Student: How can a nanobody grip a surface that mixes oily aromatic rings, acidic side chains and exposed backbone? The target is an FeS cluster biogenesis domain-containing protein from Pseudomonadota.

Target sequence: MITLTQNAKNHLKKLSEKHKKSYVRLEVKGGGCAGFEYEWTFSNGPDKNDMIVENILLIDRMFEMYILNMELDYVEEIFGSNFVFKNPQAKNTCGCGTSFSI

Starting nanobody: QVQLVESGGGLVQAGGSLRLSCAASGFTFIPIFMHWYRQAPGKEREWVAAIFTIRGITHYADSVKGRFTISRDNAKNTVYLQMNSLKPEDTAVYYCNVKTLTVSPRGVSYWGQGTQVTVSS

Backbone model:
Amino acid sequence: MITLTQNAKNHLKKLSEKHKKSYVRLEVKGGGCAGFEYEWTFSNGPDKNDMIVENILLIDRMFEMYILNMELDYVEEIFGSNFVFKNPQAKNTCGCGTSFSI
Amino acid sequence: QVQLVESGGGLVQAGGSLRLSCAASGFTFIPIFMHWYRQAPGKEREWVAAIFTIRGITHYADSVKGRFTISRDNAKNTVYLQMNSLKPEDTAVYYCNVKTLTVSPRGVSYWGQGTQVTVSS
Repeated sequence: MITLTQNAKNHLKKLSEKHKKSYVRLEVKGGGCAGFEYEWTFSNGPDKNDMIVENILLIDRMFEMYILNMELDYVEEIFGSNFVFKNPQAKNTCGCGTSFSI
Repeated sequence: QVQLVESGGGLVQAGGSLRLSCAASGFTFIPIFMHWYRQAPGKEREWVAAIFTIRGITHYADSVKGRFTISRDNAKNTVYLQMNSLKPEDTAVYYCNVKTLTVSPRGVSYWGQGTQVTVSS
């Protein structure tokens, strides 16, 4: 299950209205010689393999497997604004560390 | 303020091993994908490996599968590329790459400066 912060919902609504579509769609492309890429697209309805998140975001089920149980946030910073995935269960308690970094 | 710094390259004989590091700073969130790319002189940059940072799922180009391993160390904010059984055709500058989700279809990529790997026969 994937969740949205209020910031993410607000920005997704702005995007859908700007593009005059009912939904914002996030998909993953690649996995071959060129590596992985993602793309934002806009649609009035889900494709067969889409999941619907909070009635605003469509996610290709293939991409869902990579982000399961994460929370999508929208962050504004001096050098740019980004959607980001956060682990809502991250607490500084697991052996895998206290932060997610590259 | 986001910076990616590769290190660990060098000269090694064929059959040898090297471990590349990509140290990241300035990130306040988890990027979706981290990639290693490489570029040999006169050739186009090619993808080598990816790690999907959230779940640690890894993918490799066919040319390096079974020889290279991508991994990460959350405590050190560092991603590694362990390169075993090196061949002269692995000679290239190796780049670390992070892609972020942006507000528009145009993505933003962050690249390091690269680290040279030279494999002699």

Tutor: It has to bury oily surface without leaving polar groups short of partners. The structures and effects here all come from a prediction model, so real binding may differ. Numbering runs sequentially along each chain, not by an antibody scheme, and edits are always in the binder.

Student: In the first round, how would T100L+L101M change the predicted interaction?

Tutor: It would strengthen it, and the pair enters the working design. In CDR3, L100 keeps threonine's backbone hydrogen bond to target Y38. M101 lies against target Y38, F83 and F85 as leucine did, but gives up contact with W40 and a hydrogen bond to Y38. Flexible methionine may suit this aromatic cluster, though neither edit can be credited alone.

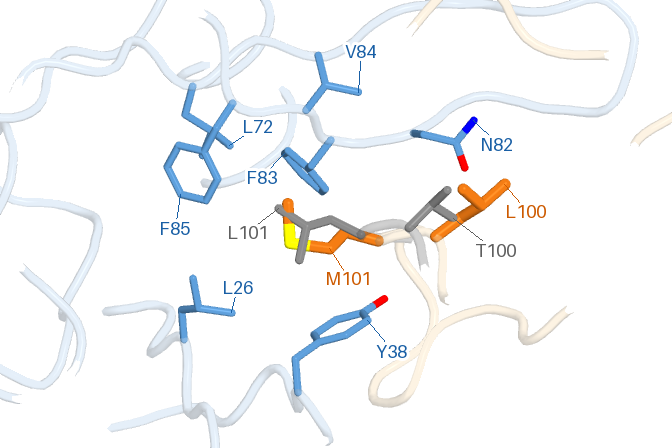
T100L+L101M near target Y38, F83 and F85, with old side chains gray, new ones orange and target residues blue. These views use one predicted model apiece and draw its polar contacts as dashes; the text follows the consensus of the predictions, so the two can differ.

Student: Should G107F be considered a gain-of-binding variant?

Tutor: No, it is predicted to lose heavily, with no reliable bound arrangement. This CDR3 glycine hydrogen-bonds through its backbone to target Y38. A ring may not fit so close in, but that is conjecture.

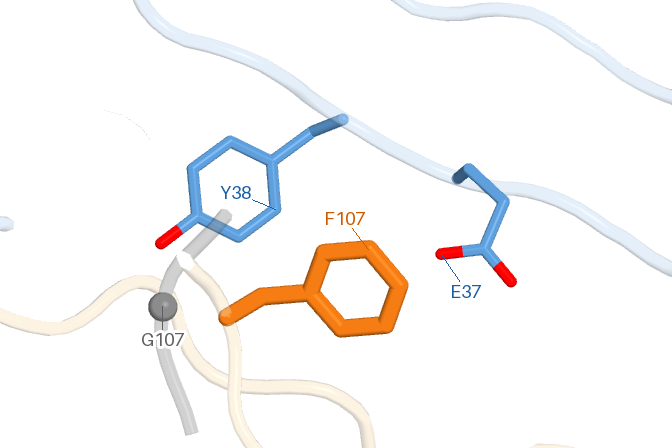
G107F laid onto the earlier design's pose, beside target E37 and Y38.

Student: What is the expected affinity change for I32L?

Tutor: An increase, so it joins the working design. In CDR1, isoleucine touches target F85, while leucine reaches both F85 and the helical F63. Moving the branch outward probably fits the same oily bulk better between the rings.

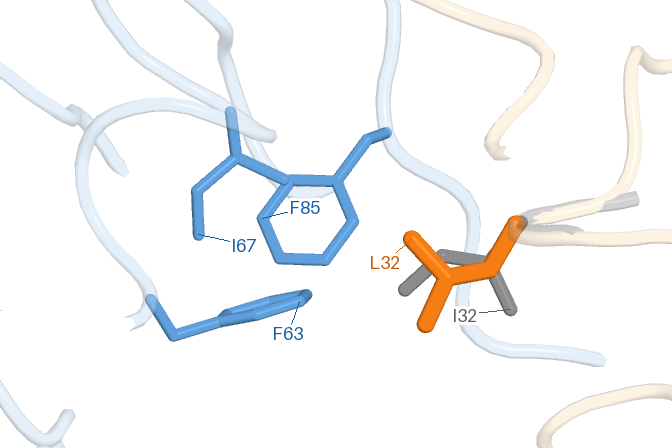
I32L with target F63, I67 and F85.

Student: Tell me whether V103P gains or loses affinity.

Tutor: Neither; predicted affinity is about the same, and valine stays. Both residues rest against target Y74, so this CDR3 position seems content with either small nonpolar side chain.

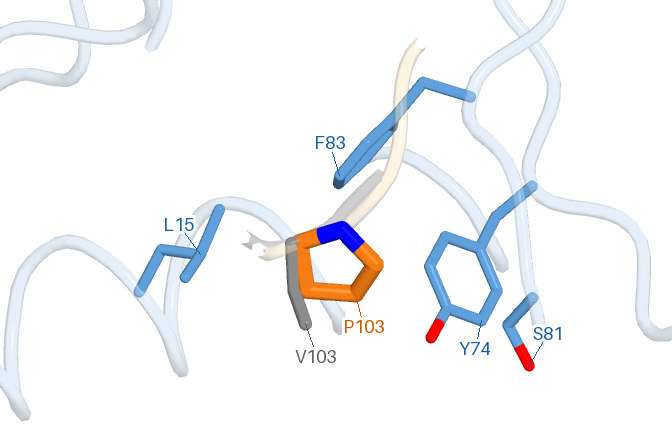
V103P with target Y74, S81 and F83.

Student: What consequence does T53V have for binding?

Tutor: Modelled binding becomes much weaker. The CDR2 threonine has no lasting target contact, whereas valine meets target F100, and binder K99 leaves target Y38. The lost hydroxyl may have supported the loop, but the contacts don't settle it.

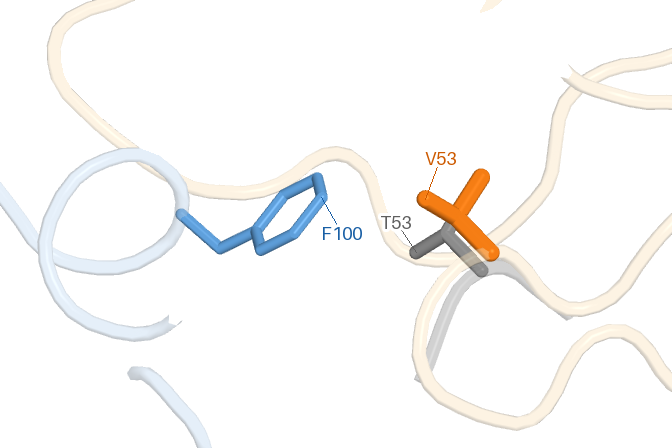
T53V beside target F100.

Student: How would F29M+P105I change the interaction?

Tutor: It would weaken it sharply, the model suggests. In CDR1, M29 keeps phenylalanine's contacts with target N82 and V84. In CDR3, I105 keeps the backbone bond to target W40 and adds contact with E39. Losing a flat ring or proline's rigidity could be costly; this round cannot separate them.

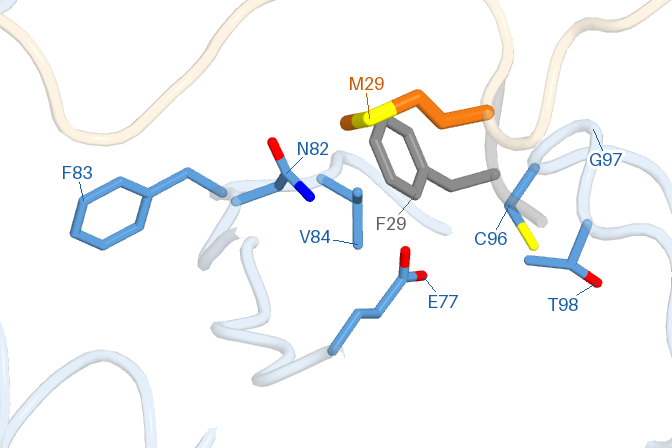
F29M with target E77, N82 and V84.

Student: Should T53V+R55Y be considered a gain-of-binding variant?

Tutor: No, predicted binding is neutral, and neither edit is kept. V53 only grazes target F100. Where R55 leans on target Y66, tyrosine spreads across Y66, I67 and L68 and hydrogen-bonds to the L68 backbone. Since T53V alone fares badly, this broader CDR2 contact plausibly compensates.

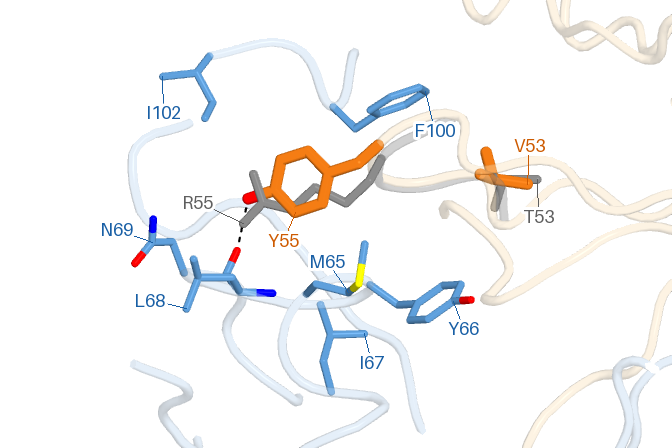
T53V+R55Y with target Y66, I67, L68 and F100.

Student: What is the expected affinity change for M101V?

Tutor: A large decrease. Valine touches target Y38 and W40 but loses F83 and F85, along with the backbone bond to F83. It is probably too short to span a cluster that both leucine and methionine reach across.

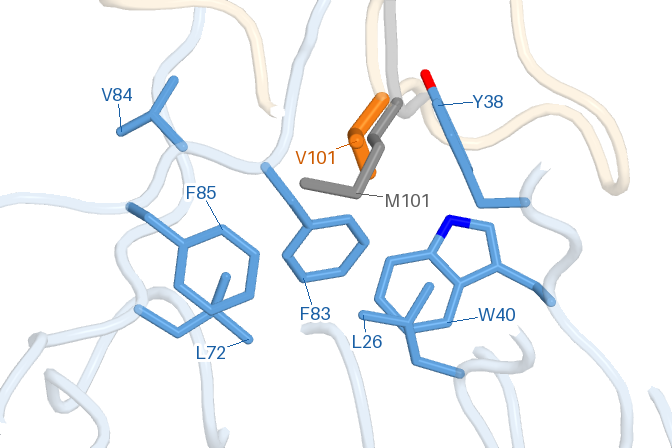
M101V among target Y38, W40, F83 and F85.

Student: Does I30L gain or lose affinity?

Tutor: It loses affinity in the prediction. The CDR1 isoleucine just brushes target F85; leucine has no stable contact, and the binder shifts position. Isoleucine may matter more for loop shape than for direct contact.

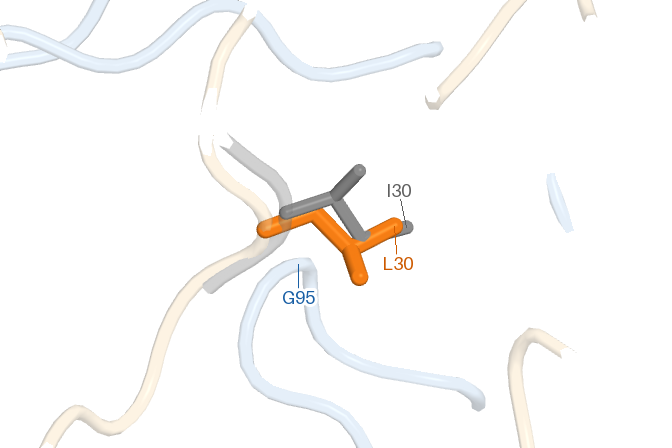
I30L near target G95.

Student: What consequence does S104R have?

Tutor: Binding is expected to become much weaker. Serine and arginine both merely skim target W40. Elsewhere, binder M101 gains target L26 and W40 while binder L100 loses target N82, which doesn't explain so large a drop.

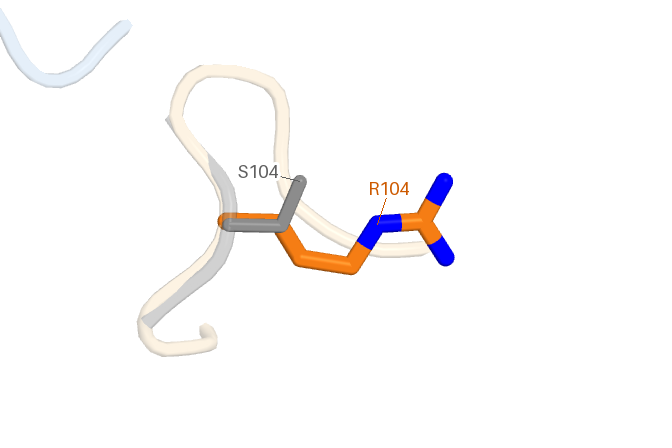
S104R, with no target residue close enough to draw.

Student: And how would S104G change the interaction?

Tutor: It would greatly weaken the modelled interaction. The faint contact with target W40 goes, as does the backbone bond from binder T102 to target Y38. With both a larger and a smaller residue faring poorly, serine may help shape CDR3.

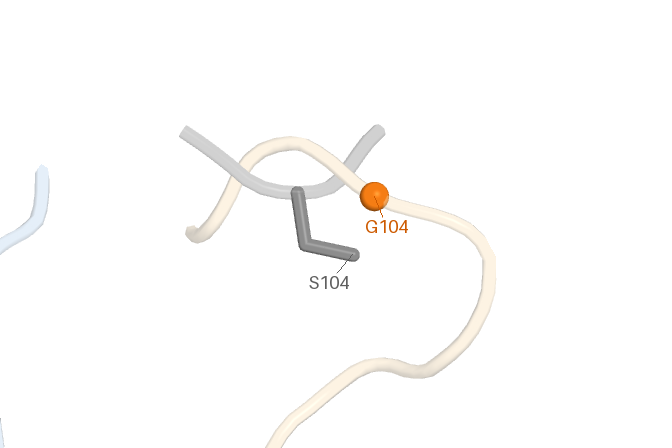
S104G, with no target residue within drawing range.

Student: Should L32F count as a gain-of-binding variant?

Tutor: No, the predicted loss is large. Phenylalanine keeps target F85 but trades F63 for I67, and binder F33 and F52 lose target E37 and V28, respectively. The ring seems too bulky for leucine's niche and may displace its neighbours.

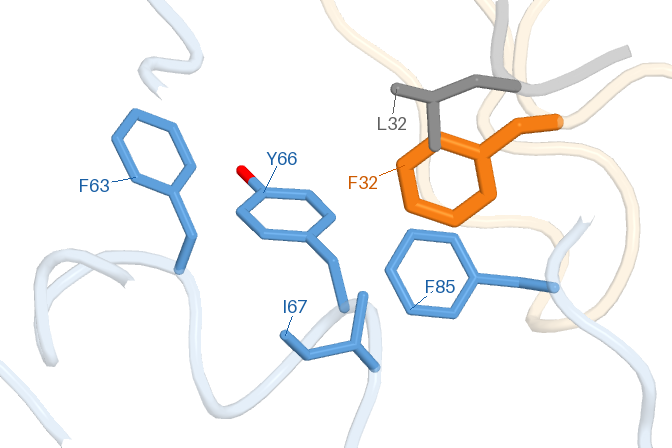
L32F with target F63, I67 and F85.

Student: What is the expected affinity change for R55I+L100D?

Tutor: A steep decrease, with no dependable placement of the binder. The edits remove the arginine from target Y66 and put a charge where leucine meets target N82. Burying aspartate could be expensive, but either edit might be responsible.

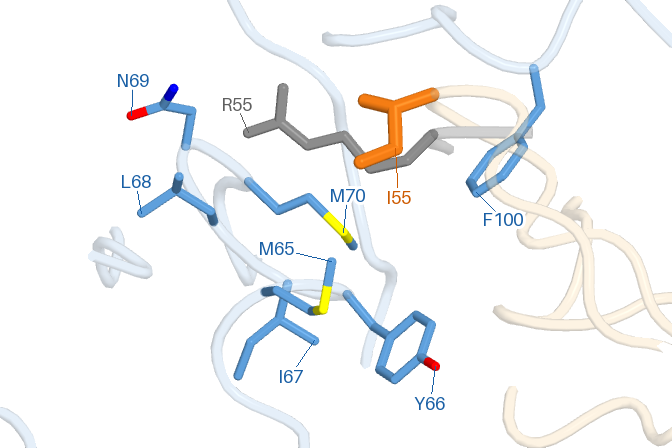
R55I near target M65, Y66 and I67.

Student: Tell me whether F52I+L100I gains or loses affinity.

Tutor: Neither; computed affinity hardly moves, and the pair is dropped. In CDR2, I52 keeps target F36 and Y66 but loses V28 and F63. I100 retains leucine's contacts and adds target F79, so losses and gains may cancel.

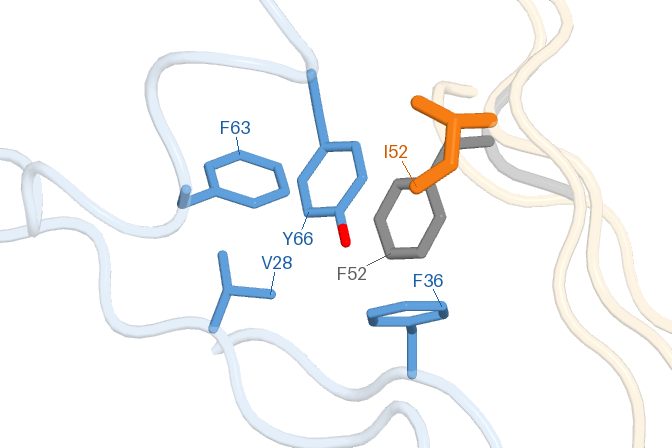
F52I with target V28, F36, F63 and Y66.

Student: What consequence does F27L have for binding?

Tutor: Essentially none is predicted, and phenylalanine stays. This CDR1 ring only brushes target E77 and leucine holds no contact, so there is apparently little to lose here.

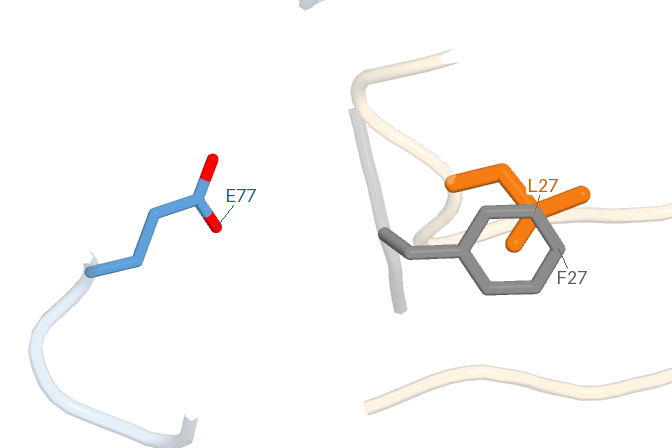
F27L near target E77.

Student: How would H59W change the interaction?

Tutor: It would weaken it, by the prediction. The CDR2 histidine sits against target F36 and hydrogen-bonds to Y66. Tryptophan keeps only F36, and binder L32 loses target F85. New contacts with target residues 100 to 102 apparently don't compensate.

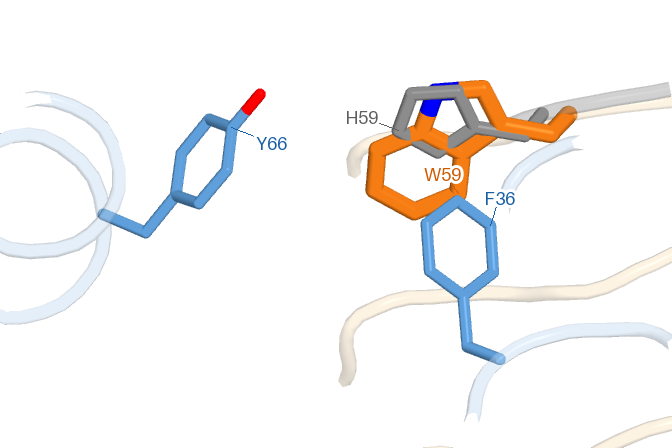
H59W with target F36 and Y66.

Student: Should K99I be considered a gain-of-binding variant?

Tutor: Yes, it is predicted to gain binding, and it enters the working design. Isoleucine keeps this CDR3 position against target Y38 but gives up the salt bridge to E37. Binder L100 loses its backbone bond to target Y38, while binder F27 gains target F79. Perhaps the salt bridge never repays the cost of stripping water from lysine beside an aromatic ring.

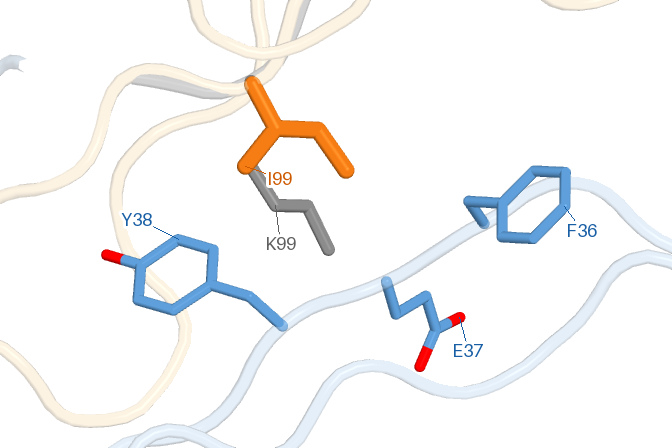
K99I with target F36, E37 and Y38.

Student: What is the expected affinity change for H59Y?

Tutor: A large decrease. Tyrosine keeps target F36 but loses both the packing and the hydrogen bond with Y66, and binder V2 and F27 lose target F79. Like tryptophan, it probably cannot place a polar atom where the compact histidine does.

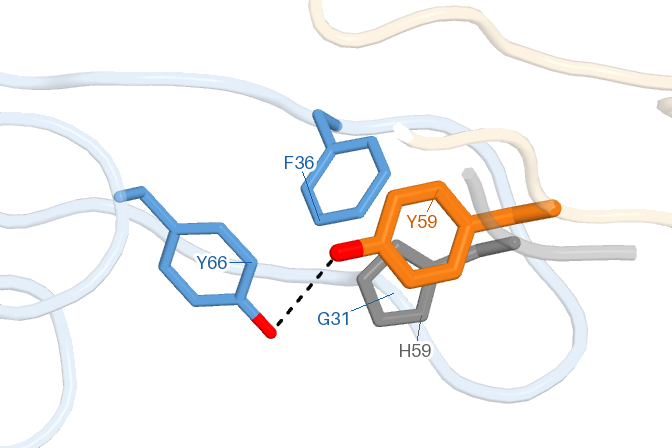
H59Y with target G31, F36 and Y66.

Student: Which design comes out best overall?

Tutor: The one carrying I32L+K99I+T100L+L101M. Its predicted binding is far better than the starting design's, though the interface is modelled with only moderate confidence.

Final sequence: QVQLVESGGGLVQAGGSLRLSCAASGFTFIPLFMHWYRQAPGKEREWVAAIFTIRGITHYADSVKGRFTISRDNAKNTVYLQMNSLKPEDTAVYYCNVILMTVSPRGVSYWGQGTQVTVSS

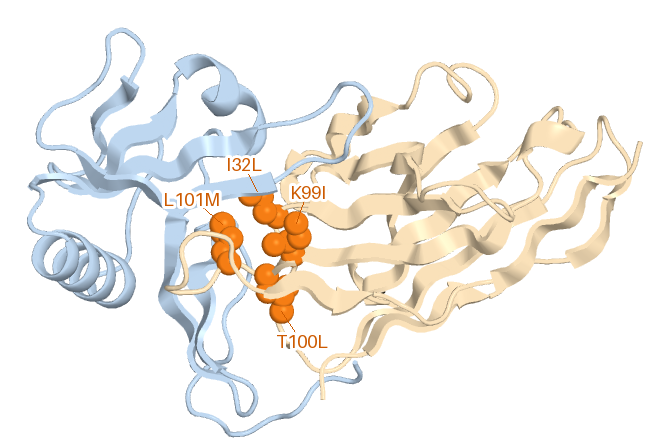
The final complex, with the target pale blue, the binder pale orange and side chains differing from the start as orange spheres.

Student: What does this target want from a binder?

Tutor: The predictions favor nonpolar side chains sized to its aromatic patches. At binder position 32, that means leucine between target F63 and F85. At 99, it means isoleucine against target Y38, even without a salt bridge, and at 101, a side chain long enough to reach target F83 and F85. Binder L100 meets target F79, while binder F52 and H59 cover target F36 and Y66, with histidine supplying a hydrogen bond. CDR3 also bonds through its backbone to target Y38, W40 and F83.

They favor keeping binder I30, S104 and G107, and T53 unless a neighbouring edit compensates, while 27 and 103 tolerate the swaps tried. The edits to avoid are an aromatic ring at 32 or 107, a larger ring at 59 and a short side chain at 101.